Scientist: The target is bacterial uroporphyrin-III C-methyltransferase: MLKLDRIYAKPPQAGFRVLVDRLWPRGISKVAANLDLWAKDVAPTPALRQWFNHEPDKFTAFTQKYRAELDTNPAASDFVKTVAAQSQPVILLYGAKDEVHNHAQVLKEWLTEALNEQK

The starting minibinder is: GEEEEEEASPANAAFLRMFAEQSADEFLEMFRNQPEELRDYLENFVRVNGLTRADVRALKRFAARAIRARGADDAEELLEFIGEVLEEAVARNQ

This is the structural model for those sequences.
């Protein structure tokens, strides 16, 4: 089962905890993060992140561009296998303030599709 | 200021190595575009993790390896900047 949470949310959700941002989030210690994995290589490329610049009006186009990155990224293929191997809930952690228009939302949907195709 | 040469614990060393290796490209980008943002970021990292002098020594070594591996022309300038920021931050916590 895949879940999303902000890395700053309290209390932390239990499960296989995966940070999916490229940069370690400000204000979060190693202990507070309590990560099982920092999967920075599945996050949007720096160019795509800079182009998006947290602009909600770009989110539809961002979704298409980020899915295209994931479709061809070997790290994303490996990440599907890592997630499929977990018996616990997988908690995708992100830092963005906008809980609707962020890359982790796109990643969760992409992973769900990829995991269903493995069945 | 302790005279003892303590090393970072194995768990801290592993975390700091991962952080440095995975952040090297972002450190270069921030240094080139917004070096004061990088300063604030690293100061925050030292503070929230309670890094010791031994941790900072380890982080500096890991960052040097990761950043030099990128082959950037400004690697030594960045490493000097990072080193100064980390040393000042850990001294503030003493």
């Amino acid at each position: 089962m895949l879940k999303l949470d902000r890395i700053y949310a309290k209390p932390p959700q239990a499960g296989f905890r995966v940070l999916v941002d490229r940069l370690w989030p400000r204000g979060i210690s190693k202990v507070a993060a309590n990560l099982d994995l920092w999967a920075k290589d599945v996050a949007p490329t720096p160019a795509l992140r800079q182009w998006f610049n947290h602009e909600p009006d770009k989110f539809t186009a961002f979704t298409q561009k980020y899915r295209a990155e994931l479709d061809t990224n070997p790290a994303a293929s490996d990440f599907v296998k890592t997630v499929a191997a977990q018996s616990q809930p997988v908690i995708l952690l992100y830092g963005a303030k906008d809980e609707v228009h962020n890359h982790a939302q796109v990643l969760k949907e992409w992973l769900t599709e990829a995991l269903n195709e493995q069945k | 200021g302790e005279e003892e040469e303590e090393e970072a614990s194995p768990a801290n060393a592993a975390f700091l190595r991962m952080f440095a290796e995975q952040s090297a490209d972002e450190f270069l980008e921030m240094f080139r575009n917004q070096p004061e943002e990088l300063r604030d970021y690293l100061e925050n990292f030292v503070r929230v993790n309670g890094l010791t002098r031994a941790d900072v020594r380890a982080l500096k070594r890991f960052a040097a390896r990761a950043i030099r591996a990128r082959g950037a022309d400004d690697a030594e300038e960045l490493l000097e900047f990072i080193g100064e920021v980390l040393e000042e931050a850990v001294a503030r916590n003493q």

Colleague: All structures and outcomes here are computed predictions, with no binding measured.

Scientist: What happens on changing the binder's phenylalanine 19 to methionine and glutamate 29 to valine? Phe19 rests against target Trp24 and Trp38, and Glu29 hydrogen-bonds to target Gln50.

Colleague: The modelled interface deteriorates sharply. Met19 only grazes Trp38, while Val29 touches Gln50 without the hydrogen bond. Binder Glu26 also switches its salt bridge from target Lys40 to Arg49. The tryptophans may need an aromatic partner, though either mutation could be responsible.

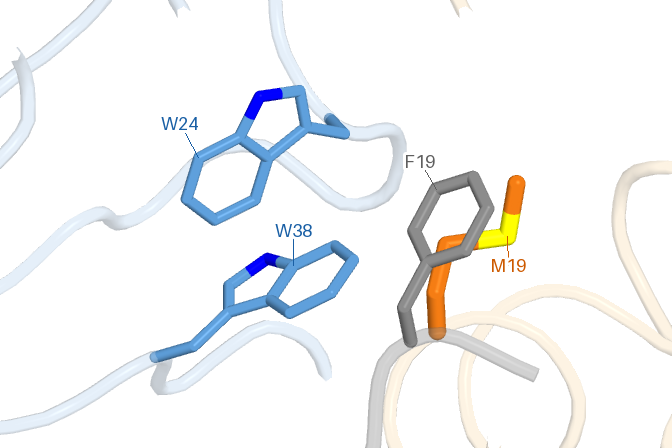
Binder phenylalanine 19 (gray) to methionine (orange), with target Trp24 and Trp38 in blue. Throughout, dashed lines are the polar contacts of just the one model drawn; the description keeps to bonds found in a majority of the models.

Scientist: Back on the starting binder, what about phenylalanine 15 to tryptophan and alanine 58 to leucine? Phe15, in helix 1, contacts target Trp24 and Lys30; Ala58, in helix 3, has no stable target contact.

Colleague: That is a predicted loss. Trp15 keeps the same partners and Leu58 finds none, so the contacts don't explain it.

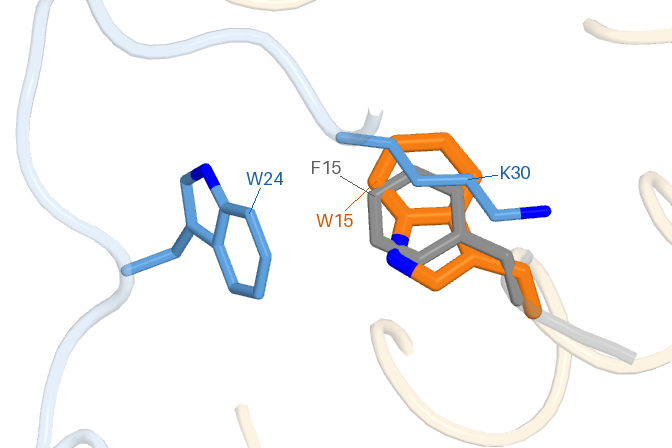
Phenylalanine 15 to tryptophan, beside target Trp24 and Lys30.

Scientist: And phenylalanine 15 to glutamate with glutamate 29 to histidine, changing the partners of target Trp24, Lys30 and Gln50?

Colleague: This mutant is strongly disfavored by the calculation and cannot be placed reliably. A charge probably substitutes poorly for a ring against Trp24, although His29 may contribute.

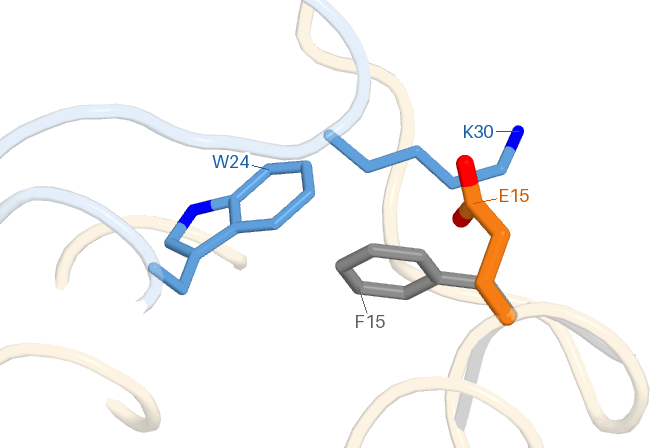
Phenylalanine 15 to glutamate, overlaid on the earlier pose with target Trp24 and Lys30.

Scientist: Take glutamate 29 to lysine and asparagine 49 to tyrosine. Glu29 bonds to target Gln50; Asn49, in helix 2, touches target Ser29 and hydrogen-bonds to the Lys30 backbone.

Colleague: The predicted loss is large, and the binder's position becomes uncertain. Tyrosine may be too bulky to replace the small amide, and the charge reversal could also matter.

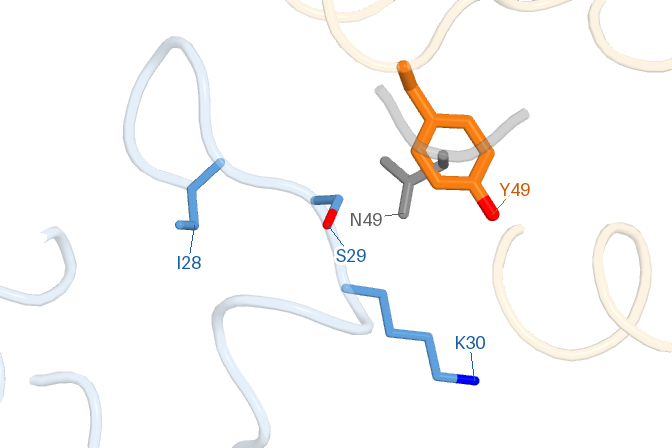
Asparagine 49 to tyrosine, near target Ile28, Ser29 and Lys30.

Scientist: What of phenylalanine 15 to aspartate and aspartate 40 to glutamate? The ring meets target Trp24 and Lys30, while Asp40 just brushes target Arg26.

Colleague: The modelled interface deteriorates greatly, leaving no dependable arrangement. Again, a carboxylate probably cannot replace the ring's nonpolar contact.

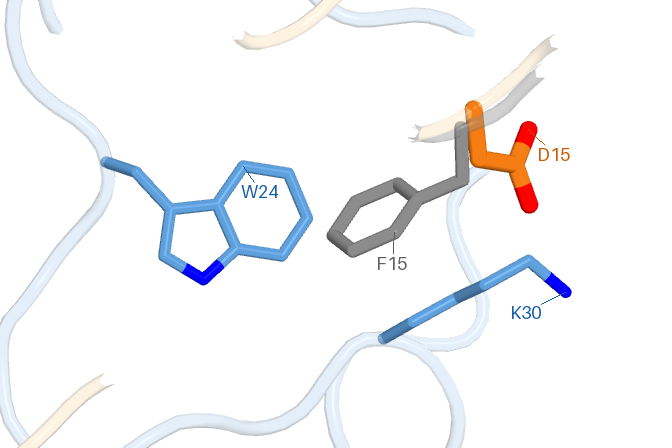
Phenylalanine 15 to aspartate, overlaid on the earlier pose with target Trp24 and Lys30.

Scientist: How about phenylalanine 15 to tyrosine, at that same site, with glutamate 26 to aspartate? Glu26 lies against target Arg22 and Leu23 and forms a salt bridge with Lys40.

Colleague: The calculation heavily disfavors it. Both positions keep their partners, and Tyr15 even adds a hydrogen bond to the target's Lys30 backbone. Other contacts form too, but binder Phe45 leaves target Trp24. That lost aromatic packing may outweigh the additions.

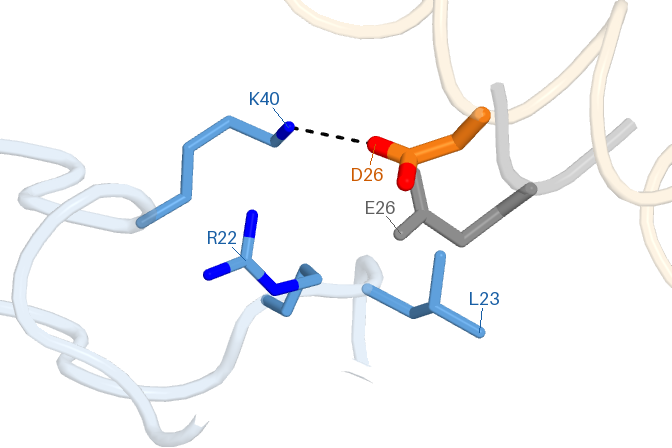
Glutamate 26 to aspartate, with target Arg22, Leu23 and Lys40.

Scientist: Consider glutamate 26 to tyrosine and asparagine 49 to leucine. The former meets target Arg22, Leu23 and Lys40, the latter Ser29 and Lys30.

Colleague: A large predicted loss follows, with no trustworthy placement. Tyrosine cannot form a salt bridge and leucine's side chain cannot hydrogen-bond, so either could remove a polar anchor.

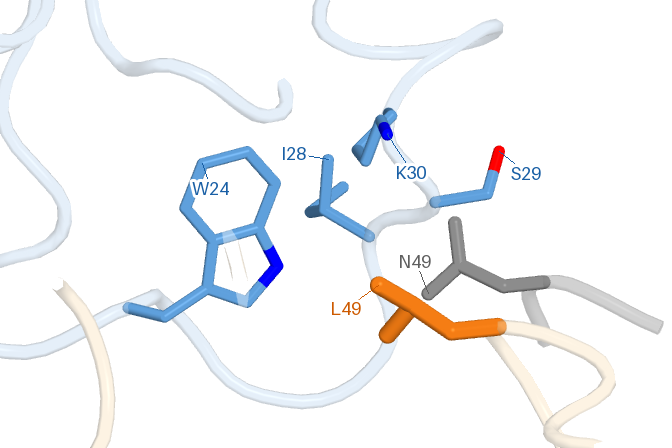
Asparagine 49 to leucine, near target Trp24, Ile28, Ser29 and Lys30.

Scientist: What if glutamate 26 to aspartate, beside target Lys40, comes with asparagine 44 to tyrosine? Asn44 contacts target Arg26 and hydrogen-bonds to the Gly27 backbone.

Colleague: That is strongly disfavored by the calculation, and the new contacts are too uncertain to read. The acid's shorter reach or a bulky ring against the target loop might be responsible.

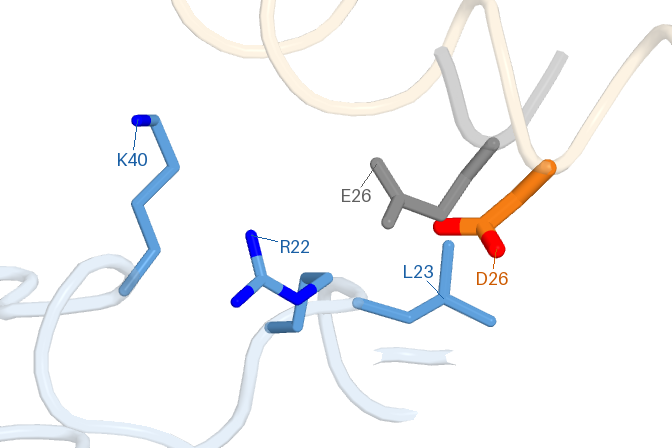
Glutamate 26 to aspartate, beside target Arg22, Leu23 and Lys40.

Scientist: And glutamate 26 to leucine with tyrosine 41 to isoleucine? Both original residues touch target Leu23, and Tyr41 hydrogen-bonds to the target's Trp24 backbone.

Colleague: The modelled interface deteriorates severely, with no clear docking position. Both replacements are purely hydrophobic, suggesting that this patch needs polar bonds as well as packing.

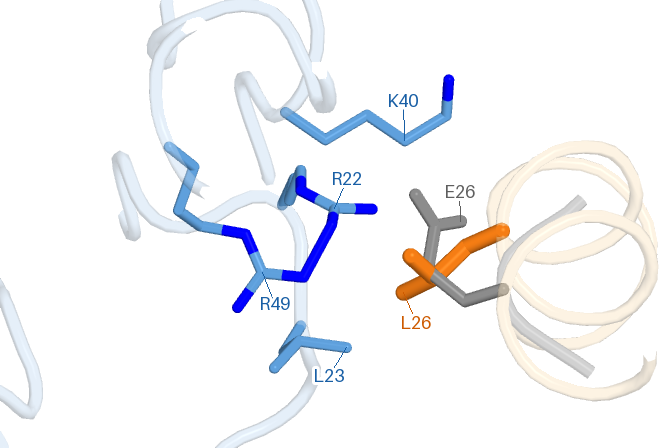
Glutamate 26 to leucine, with target Arg22, Leu23, Lys40 and Arg49.

Scientist: Suppose tyrosine 41 to isoleucine, at target Leu23 and Trp24, accompanies glutamate 37 to phenylalanine. Glu37 has no consistent target partner.

Colleague: The predicted loss is large. Phe37 only skims Leu23, and Ile41 loses steady contact, probably lacking tyrosine's reach and hydroxyl. A new salt bridge between binder Asp40 and target Arg26 does not compensate.

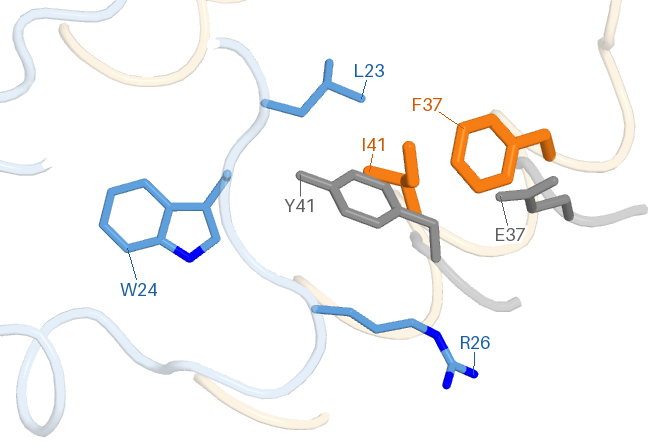
Tyrosine 41 to isoleucine and glutamate 37 to phenylalanine, with target Leu23, Trp24 and Arg26.

Scientist: What about glutamate 26 to methionine and valine 48 to leucine? Glu26 pairs with target Lys40, and Val48 sits against target Gly27 and Ser29.

Colleague: The calculation strongly disfavors this mutant. Met26 retains only target Leu23, Leu48 retains only Gly27, and binder Asn44 loses its bond to the Gly27 backbone. The missing charge may matter, or leucine may push the loop away.

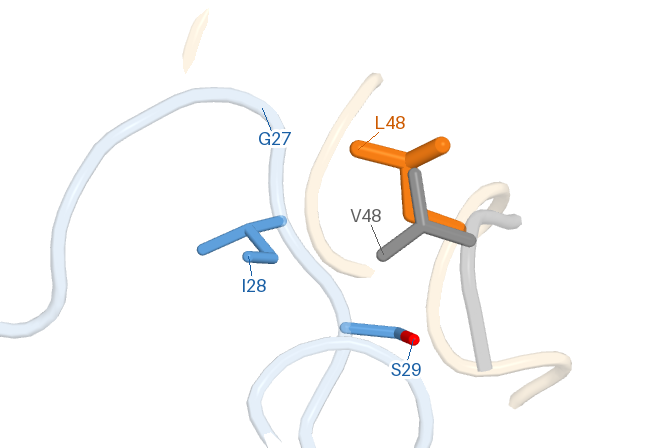
Valine 48 to leucine, beside target Gly27, Ile28 and Ser29.

Scientist: How do tyrosine 41 to tryptophan and valine 48 to tyrosine fare? Tyr41 meets target Leu23 and Trp24; Val48 meets Gly27 and Ser29.

Colleague: The modelled interface deteriorates. Trp41 preserves the backbone hydrogen bond and adds packing against Trp24, but Tyr48 misses Ser29, and binder Glu29 loses its bond to target Gln50. Bulk at position 48 is a possible cause.

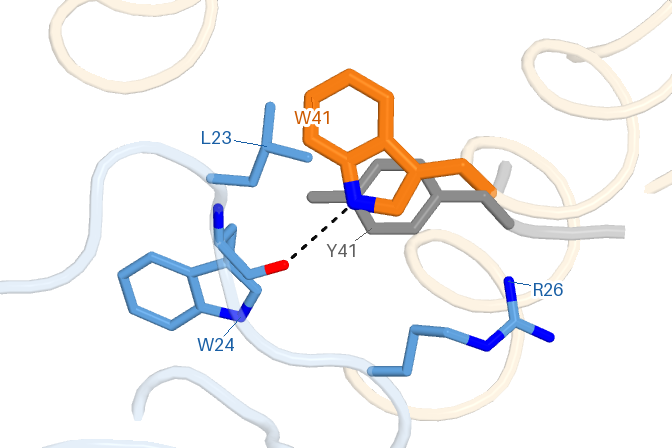
Tyrosine 41 to tryptophan, with target Leu23, Trp24 and Arg26.

Scientist: And glutamine 22 to arginine with glutamate 29 to aspartate? Gln22 contacts target Trp38 and Lys40, its backbone bonding to the latter, while Glu29 bonds to target Gln50.

Colleague: It is a predicted loss. The binder's new arginine keeps those contacts and adds a hydrogen bond to the Trp38 backbone, but Asp29 hardly reaches Gln50. The shorter acid, or a positive charge near Lys40, could be the cost.

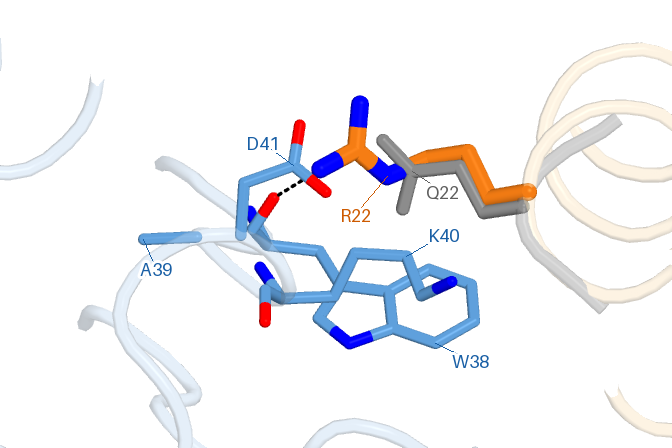
Glutamine 22 to arginine, near target Trp38, Ala39, Lys40 and Asp41.

Scientist: Take alanine 11 to leucine and phenylalanine 45 to leucine. Ala11 grazes target Lys30, and Phe45 rests on target Trp24.

Colleague: The modelled interface deteriorates sharply. Leu11 settles against Lys30, but Leu45 has no lasting target contact. This again suggests that aromatic packing around Trp24 is hard to replace.

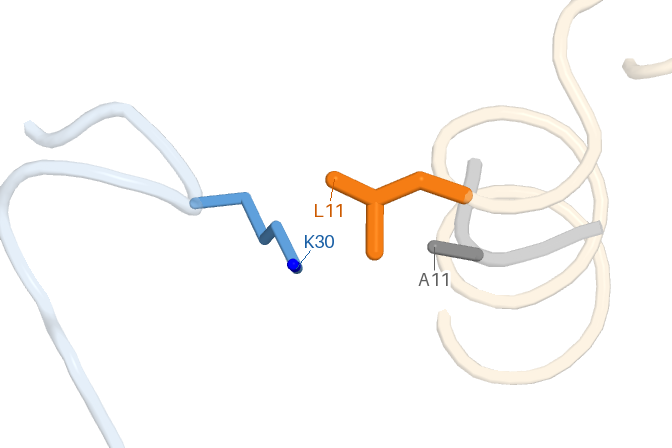
Alanine 11 to leucine, beside target Lys30.

Scientist: What of asparagine 44 to aspartate and arginine 92 to glutamate? Asn44 engages target Arg26 and Gly27; Arg92, in helix 4, has no stable target contact.

Colleague: This mutant is favored by the calculation and becomes the best design so far, so both mutations carry forward. Asp44 keeps the Arg26 contact and the Gly27 backbone bond. Elsewhere, the bond to target Gln50 and some packing on Leu23 and Ser29 disappear, so contacts don't explain the gain. Added negative charge may suit this basic site, but neither mutation can be credited alone.

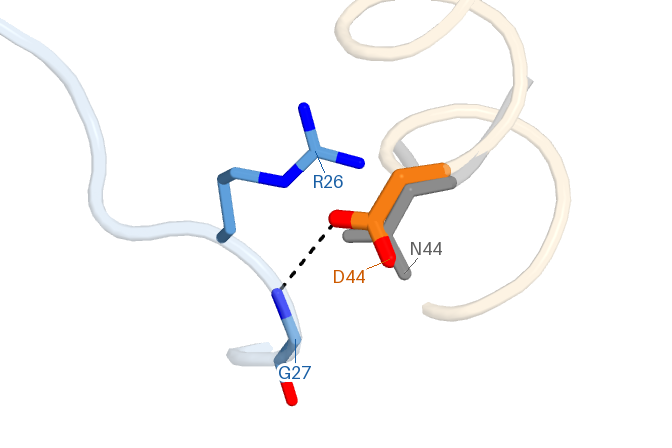
Asparagine 44 to aspartate, with target Arg26 and Gly27.

Scientist: On that design, how about phenylalanine 15 to histidine and glutamate 26 to serine? Phe15 touches target Trp24 and Lys30, and Glu26 now forms salt bridges with target Arg22 and Lys40.

Colleague: There is a large predicted loss. His15 keeps its neighbours, but Ser26 touches only target Leu23, and binder Gln22 loses its backbone bond to Lys40. Removing the acid or making the ring more polar could each contribute.

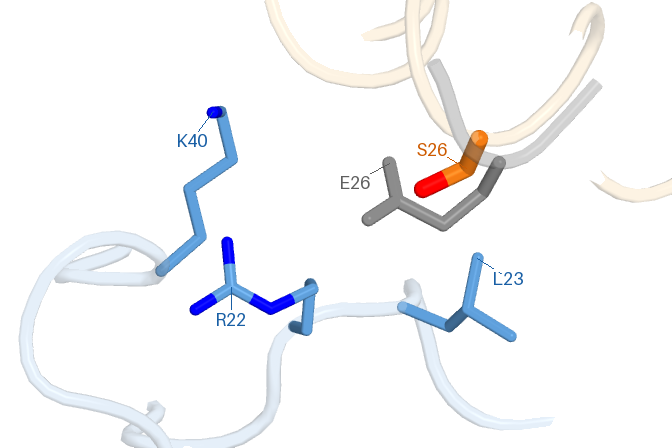
Glutamate 26 to serine, with target Arg22, Leu23 and Lys40.

Scientist: And methionine 18 to glycine with aspartate 44 to glutamate? Met18 lies on target Trp38; Asp44 meets target Arg26 and Gly27.

Colleague: The calculation heavily disfavors the pair. Glu44 gains a salt bridge with Arg26 but gives up the Gly27 backbone bond. Gly18 scarcely contacts Trp38, and binder Gln22 slips off it too. Uncovering that tryptophan probably hurts, and glycine may loosen the helix.

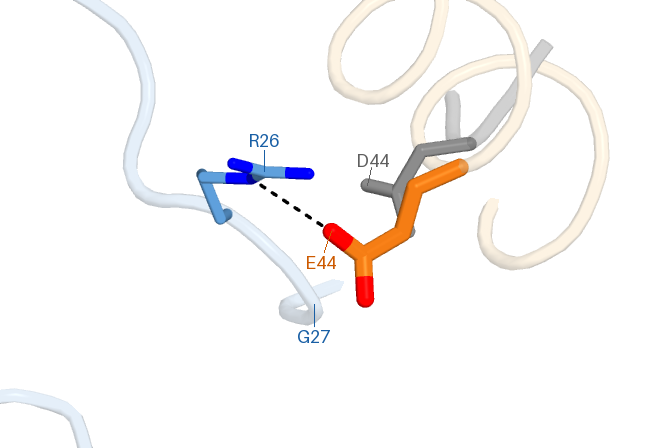
Aspartate 44 to glutamate, beside target Arg26 and Gly27.

Scientist: What about glutamine 22 to serine and aspartate 40 to glycine? Gln22 contacts target Trp38 and Lys40, while Asp40 brushes target Arg26.

Colleague: The modelled interface improves over the best design so far, and both mutations stay. Ser22 keeps that packing and hydrogen-bonds to the backbone of target Arg22, while Gly40 remains marginal. Binder Asp25 and Glu29 now rest against target Pro46 and Gln50, respectively, although binder Glu26 loses its salt bridges to target Arg22 and Lys40. The smaller serine may let helix 1 settle differently, but its effect cannot be separated from glycine's.

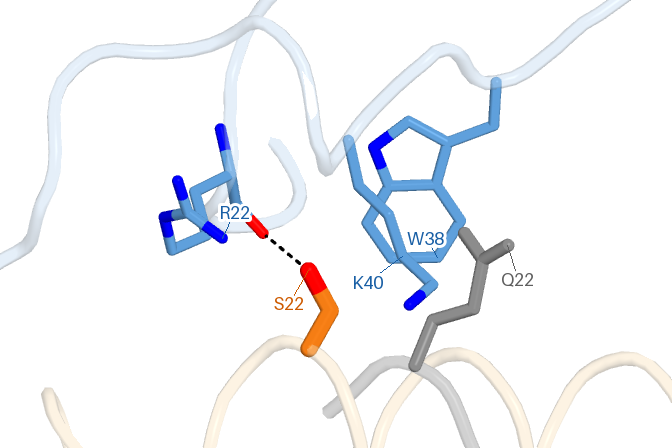
Glutamine 22 to serine, with target Arg22, Trp38 and Lys40.

Scientist: Which design is best overall?

Colleague: The one carrying Ser22, Gly40, Asp44 and Glu92, a large predicted gain over the start with a confidently modelled interface: GEEEEEEASPANAAFLRMFAESSADEFLEMFRNQPEELRGYLEDFVRVNGLTRADVRALKRFAARAIRARGADDAEELLEFIGEVLEEAVAENQ

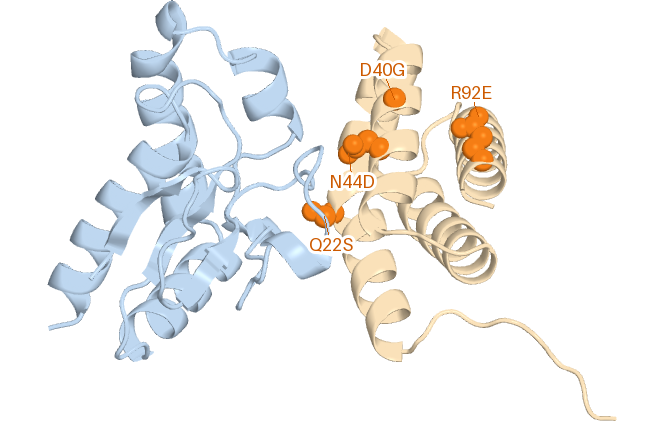
The final complex, with the target pale blue, the binder pale orange and side chains that differ from the start as orange spheres.

Scientist: So what does this target want from a binder?

Colleague: The mutations came in pairs, so preferences at single positions are inferences. The predictions favor a hydrophobic cover for target Trp24 and Trp38, supplied by binder Phe15, Met18, Phe19 and Phe45. Around it, they favor side chains that hydrogen-bond to the target's backbone: binder Ser22 to Arg22, Tyr41 to Trp24, Asp44 to Gly27 and Asn49 to Lys30. They also favor compact valine at binder position 48 and glutamate at 26, whose salt bridge ends up with target Arg49.

Mutants are disfavored when they replace the phenylalanines, even with other rings, strip away Met18, shorten or neutralize Glu26, put isoleucine at 41, or add bulk at 44, 48 or 49. An extra hydrogen bond or salt bridge brings no predicted gain here when packing on the tryptophans is lost along the way.